Client: The target is the sulfur transfer complex subunit TusB from Enterobacterales: MLHLIMSSPVTLDMDYLETFIGQTDDILLLQDAVYAGVANSHYFSKLIAKKQSGFYVLKEDAQARGITALLGPKFQLISYQQFVELTVKHSKQITW

The starting design is an 84-residue minibinder: GLSAAEERYLRKLRENGVSEEIIDFLRGKAEYYASGGGPKGQVEFSDEEREFLRSIANRFDEFSPEAQRYAAAFLMELFAINRQ

Here is the predicted structure of the unmutated complex.
Amino acid sequence: MLHLIMSSPVTLDMDYLETFIGQTDDILLLQDAVYAGVANSHYFSKLIAKKQSGFYVLKEDAQARGITALLGPKFQLISYQQFVELTVKHSKQITW
Amino acid sequence: GLSAAEERYLRKLRENGVSEEIIDFLRGKAEYYASGGGPKGQVEFSDEEREFLRSIANRFDEFSPEAQRYAAAFLMELFAINRQ
């Protein structure tokens, strides 16, 4: 399953959201949600501790906000093409 | 019907040389969810639809930078419409 997060992380119930994300799921941060990928922001602390991979941030949204150098080590910057590839990889997408 | 943003992005895709086949695919998917199809906050692609998307993804770097941007913007809008 692909989890799309497009809202500012301050408006989300992160504890609730983290209970629905499985180990084989992918997480993509878009728009203002890219701030949740900043190192030491603590928004995904439980998932970062347990999940080894599948953390993504859209490069264009991070660049527009000036935070590409601030992202935590598990968050991979991806292009528009890689965004489309993620939507192909998973049959179902859920937006938070 | 499609949101004003969705209609604008499809027009921009056409202006940037994206084929009518791709535009019709994107429009049809958005109209399905605009008409109340599927569960709220979720989008699904059939195996056939994913195969079509894969063919687009394999050729995505052939699109102009503007076409790539508007395609991504359309997908974001599509995914956001079904959010509660």

Consultant: Every structure and effect discussed here comes from computer prediction rather than measurement.

Client: The binder's Gln68, in its fourth helix, only grazes the target's Tyr80. What does Gln68→Met do?

Consultant: This mutant is predicted to bind worse. Met68 rests against the target's Gln81 and Val84, and the binder's Leu53 and Met76 gain contacts, but its Phe60 loses touch with Tyr80. That loss may outweigh the gains. The starting design remains the running best.

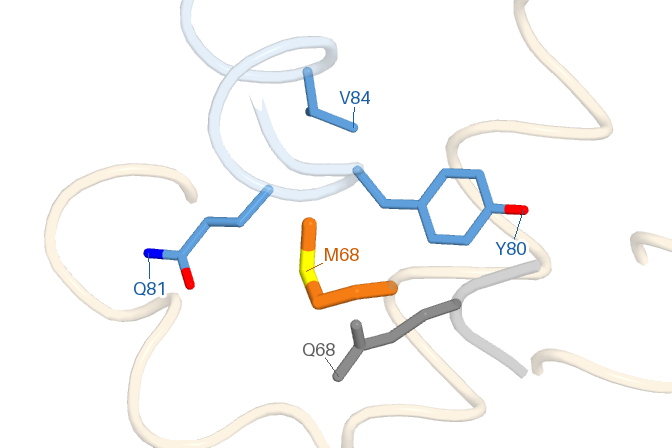
Gln68→Met near the target's Tyr80, Gln81 and Val84, with the old side chain gray, the new one orange and target residues blue. Throughout, dashed lines are the polar contacts of just the one model drawn; a bond that most other predictions lack is treated as absent in the text.

Client: Next door, the binder's Arg69 lies against the target's Tyr80. How about Arg69→Leu?

Consultant: The modelled interface deteriorates, so arginine stays. Leucine still touches Tyr80, and the contacts alone don't explain the result. Perhaps a long, charged side chain suits the edge of that aromatic ring better than a short, branched one.

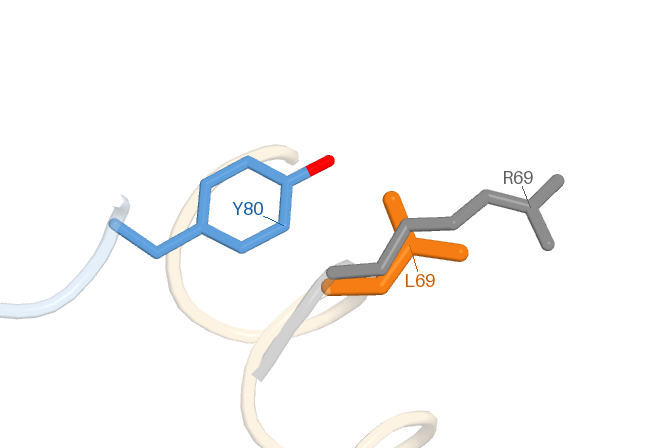
Arg69→Leu beside the target's Tyr80.

Client: Ala71, on the same binder helix, has no steady contact with the target. What happens with Ala71→Phe?

Consultant: The change is predicted to be beneficial, and this mutant becomes the running best. The new ring reaches Val84 on a target helix. It probably covers a hydrophobic surface that alanine's methyl group is too short to reach.

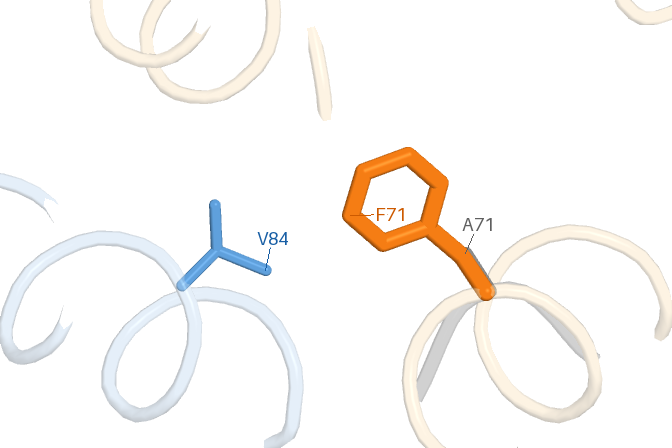
Ala71→Phe with the target's Val84.

Client: Met76, also in the binder's fourth helix, nestles among the target's Met6, Leu30, Gln31 and Phe83. What about Met76→Gln?

Consultant: It is predicted to be neutral and is not carried forward. Glutamine keeps the contacts with Leu30 and Phe83, loses Met6 and forms a hydrogen bond to Gln31. It is unbranched near the backbone and close to methionine in size, so it plausibly fits the same space, with the polar bond offsetting some lost packing.

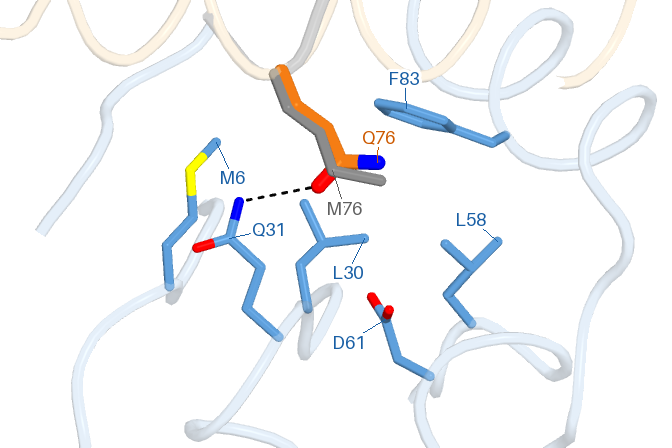
Met76→Gln among the target's Met6, Leu30, Gln31, Leu58, Asp61 and Phe83.

Client: In the binder's third helix, Phe60 sits against the target's Tyr80, Gln81 and Val84. How does Phe60→His fare?

Consultant: It is predicted to bind far worse, so phenylalanine stays. Histidine retains only Gln81. Elsewhere, the binder's Met76 loses the target's Gln31, and its Arg83 no longer rests on the target's Trp96. A smaller, more polar ring seems a poor cover for the nonpolar surfaces of Tyr80 and Val84.

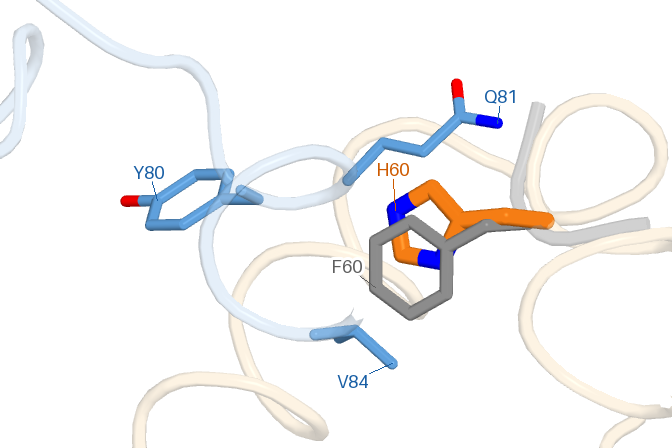
Phe60→His facing the target's Tyr80, Gln81 and Val84.

Client: Arg83, in the binder's tail, touches the target's Thr95 and Trp96 and hydrogen-bonds to the backbone of Trp96. And Arg83→Lys?

Consultant: That is predicted to be harmless, though no gain, and the running best stands. Lysine touches the same pair but hydrogen-bonds to the target's Ser7 instead. Both side chains offer a long stem and a positive tip, which may make them interchangeable here.

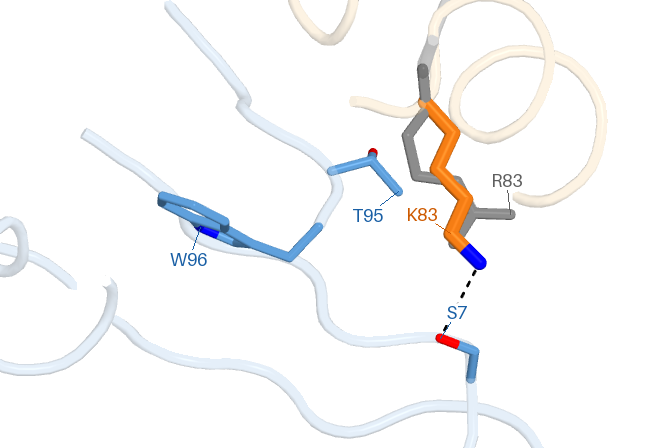
Arg83→Lys near the target's Ser7, Thr95 and Trp96.

Client: Glu44, in a binder loop, just brushes the target's Ser91, Lys92 and Gln93. What comes of reversing its charge with Glu44→Lys?

Consultant: The modelled interface is about as good as before, and the change is set aside. Lys44 lies against the target's Lys92. Even two like charges side by side carry no evident cost, perhaps because their flexible tips can point away into water.

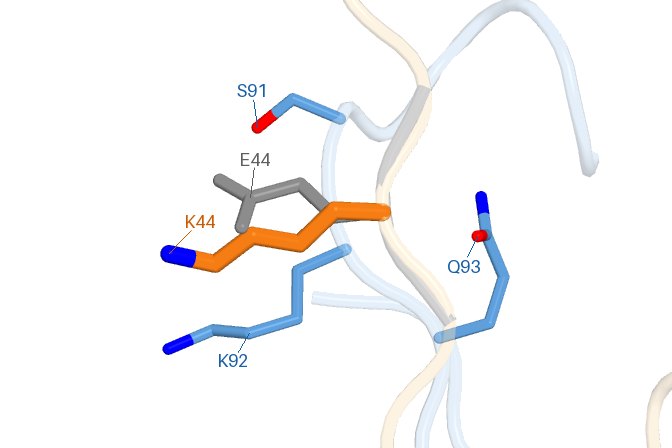
Glu44→Lys alongside the target's Ser91, Lys92 and Gln93.

Client: Ala57, in the binder's third helix, hydrogen-bonds through its backbone to the target's Gln81. What is the effect of Ala57→Ser?

Consultant: The prediction is neutral, so alanine remains. Serine makes the same backbone bond, which needs no particular side chain, and its hydroxyl finds no steady partner on the target.

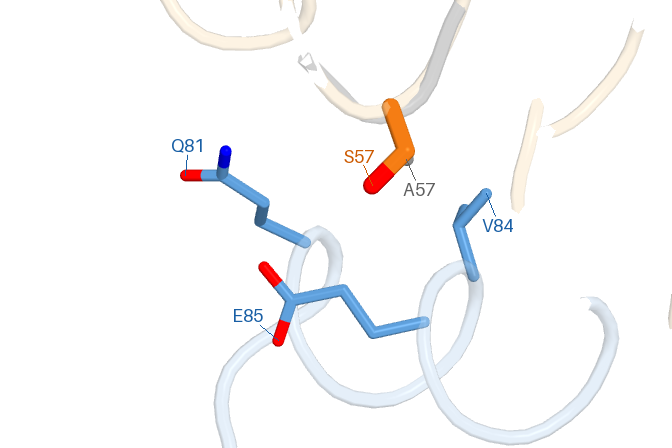
Ala57→Ser near the target's Gln81, Val84 and Glu85.

Client: And a much longer side chain in place of that same alanine, Ala57→Arg?

Consultant: This mutant is predicted to bind about as well as the running best, which it does not replace. Arginine lies across the target's Val84 and Glu85 and forms a salt bridge with Glu85, but the backbone bond to Gln81 is gone. The exchange may simply be even, since an exposed salt bridge must compete with water.

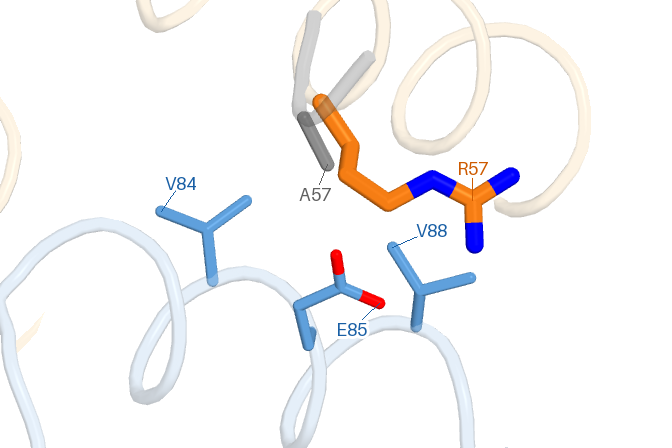
Arg57 after Ala57→Arg, with the target's Val84, Glu85 and Val88.

Client: Back in the binder's loop, Gln42 leans on the target's Ile94. What does Gln42→Asn give?

Consultant: The modelled interface neither improves nor deteriorates appreciably, so glutamine stays. The shorter asparagine only skims the target's Lys92, Gln93 and Ile94, while the binder's Glu44 gains a salt bridge to Lys92. Either the Ile94 contact matters little or the bridge makes up for it.

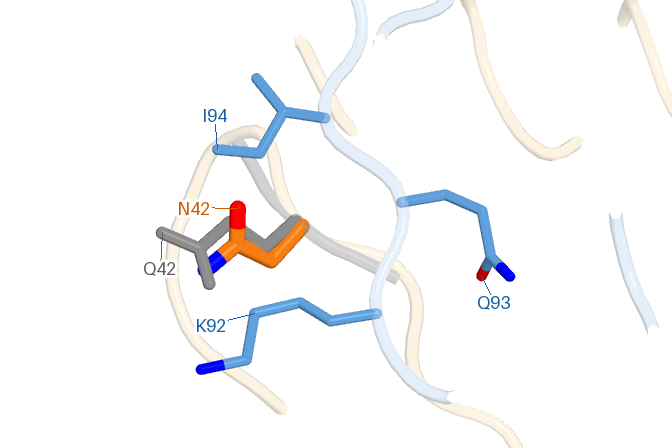
Gln42→Asn beside the target's Lys92, Gln93 and Ile94.

Client: Returning to the binder's Glu44 and its light touch on the target's Ser91 to Gln93, what about Glu44→Thr?

Consultant: It is predicted to be neutral and is not kept. Threonine settles against the target's Lys92. With negative, positive and uncharged side chains all faring alike, charge appears to matter little at this position.

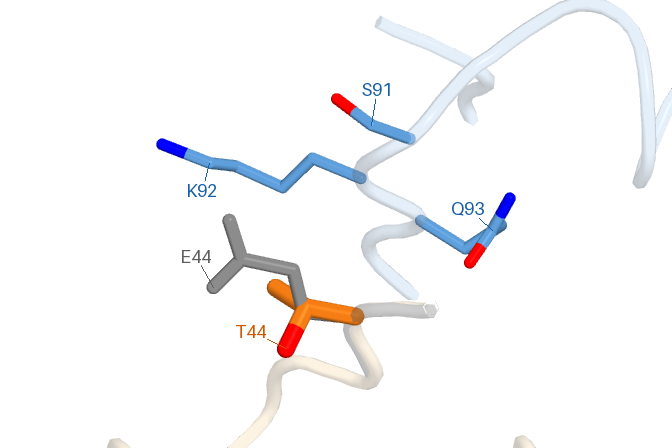
Glu44→Thr next to the target's Ser91, Lys92 and Gln93.

Client: The binder's Met76 still contacts the target's Met6, Leu30, Gln31 and Phe83. How does Met76→Arg do?

Consultant: The modelled interface deteriorates sharply, and methionine stays. Arginine keeps Met6, Leu30 and Phe83 and even forms a salt bridge with the target's Asp61. Since uncharged glutamine is tolerated, the likely trouble is fitting a longer, charged group into a largely hydrophobic pocket, at a cost the bridge cannot repay.

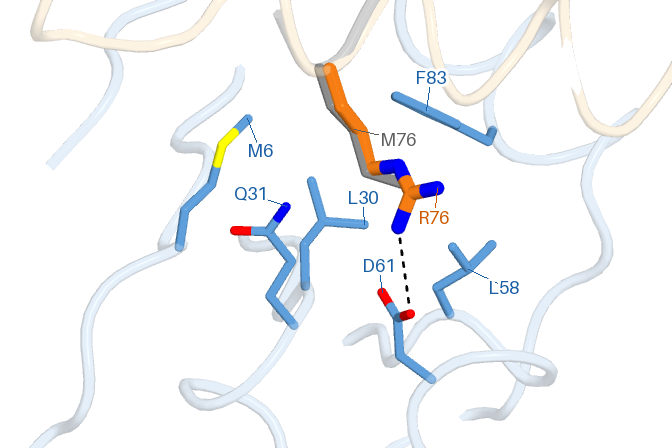
Met76→Arg amid the target's Met6, Leu30, Gln31, Leu58, Asp61 and Phe83.

Client: The binder's Val43, in the loop, shares a backbone hydrogen bond with Gln93 on a target strand. What happens with Val43→Ile?

Consultant: Predicted binding is essentially unchanged, so valine remains. Isoleucine preserves the bond and adds no contact. Both residues branch close to the backbone and favor an extended shape, which probably suits pairing with a strand.

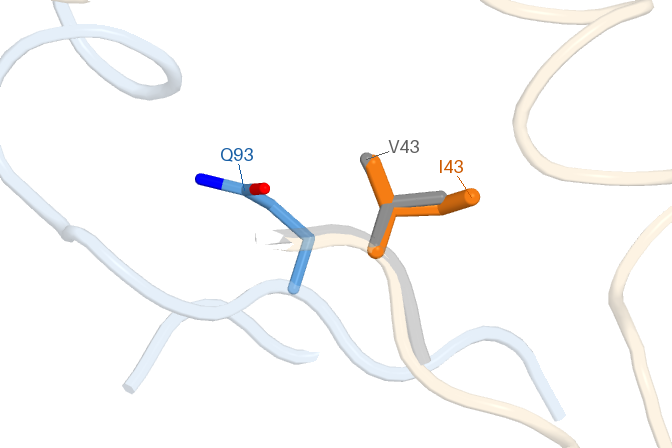
Val43→Ile with the target's Gln93.

Client: Leu78, in the binder's fourth helix, makes no lasting contact with the target. What about Leu78→Phe?

Consultant: This mutant is predicted to bind better and becomes the running best, keeping Phe71. Phe78 has no steady target contact either, but others shift. The binder's Glu44 forms a salt bridge with the target's Lys92, Met76 trades the target's Gln31 for Leu58, and Gln84 replaces Arg83 against the target's Trp96. The larger ring may alter packing within the binder and so reseat the helix, though the contacts don't establish the cause.

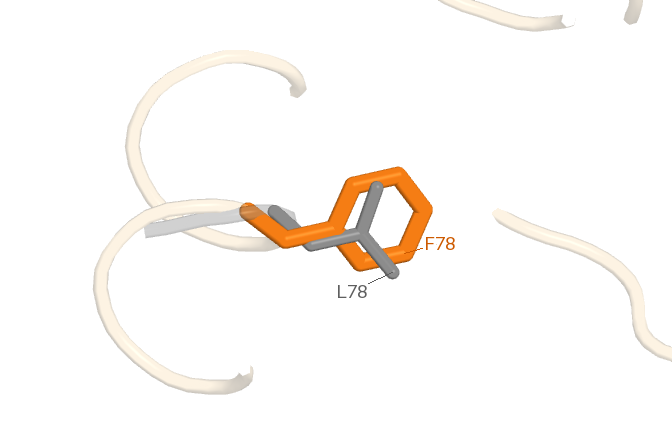
Leu78→Phe, with no target residue close enough to be drawn.

Client: The binder's Met76 now sits among the target's Met6, Leu30, Leu58 and Phe83. What does Met76→Trp do?

Consultant: It is predicted to be strongly deleterious and is dropped. Tryptophan only grazes the target's Met6 and Gln31, giving up Leu30, Leu58 and Phe83, while the binder's Arg50 picks up the target's His90. The rigid double ring is probably too bulky to enter. Alongside glutamine and arginine, this suggests the pocket takes a slim, uncharged side chain of about methionine's length.

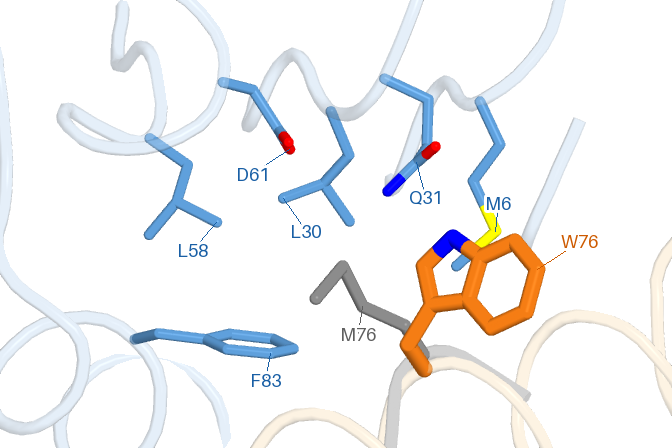
Met76→Trp by the target's Met6, Leu30, Gln31, Leu58, Asp61 and Phe83.

Client: One helical turn along, the binder's Phe79 touches the target's Leu4, Phe83, Thr87, Gln93 and Thr95. What is the effect of Phe79→Ala?

Consultant: The change is predicted to be harmless, but with no advantage it is not adopted. Alanine keeps only Thr95, touching it and hydrogen-bonding to it through the backbone. The binder's Val43, Arg50 and Ala80 gain contacts with the target's Gln93, His90 and Met6, respectively, while its Phe45 loses Gln93. Those adjustments may compensate, so a residue with many contacts need not be indispensable.

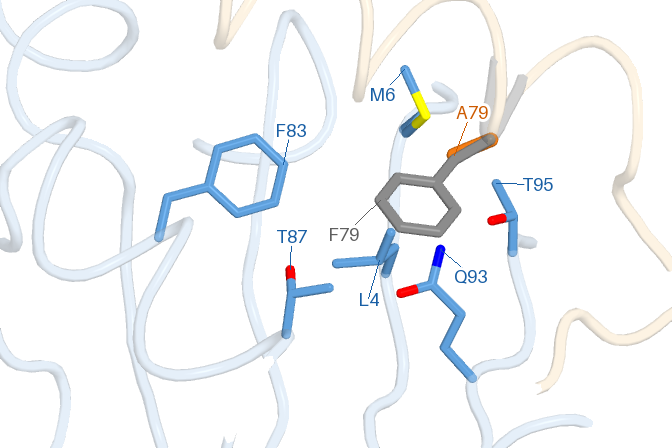
Phe79→Ala among the target's Leu4, Met6, Phe83, Thr87, Gln93 and Thr95.

Client: Which design comes out best overall?

Consultant: The one carrying Ala71→Phe and Leu78→Phe. It is predicted to bind far better than the start, and its modelled interface is confident. Its sequence is: GLSAAEERYLRKLRENGVSEEIIDFLRGKAEYYASGGGPKGQVEFSDEEREFLRSIANRFDEFSPEAQRYFAAFLMEFFAINRQ

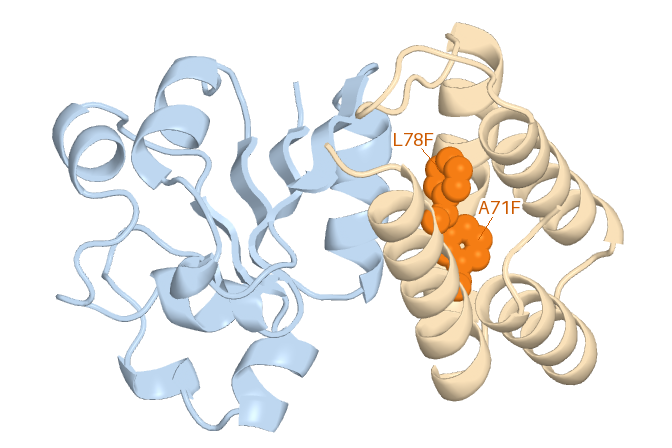
The whole final complex, with the target pale blue, the binder pale orange and the side chains that differ from the start as orange spheres.

Client: So what does this target want from a binder?

Consultant: The predictions favor hydrophobic cover for the target helix bearing Tyr80, Phe83 and Val84. On the binder, that means phenylalanine at 60 and 71, with Ala72 and Leu75 also in contact, and arginine rather than leucine at 69. Position 76 needs a slim, uncharged side chain, methionine or glutamine, for the pocket by the target's Leu30 and Phe83. Phenylalanine at binder position 78 seems to help indirectly.

The binder's Val43 and Phe45 pair through their backbones with the target's Gln93 and Ser91, and its Arg50 bonds to the backbone of the target's Val88 and Lys89. Binder positions 42, 43, 44, 57, 79 and 83 tolerate the substitutions tried, with no predicted gain.

The predictions argue most strongly against histidine at binder position 60 and arginine or tryptophan at 76, and also against methionine at 68. A new salt bridge or extra contacts are not, on their own, a sign of better predicted binding.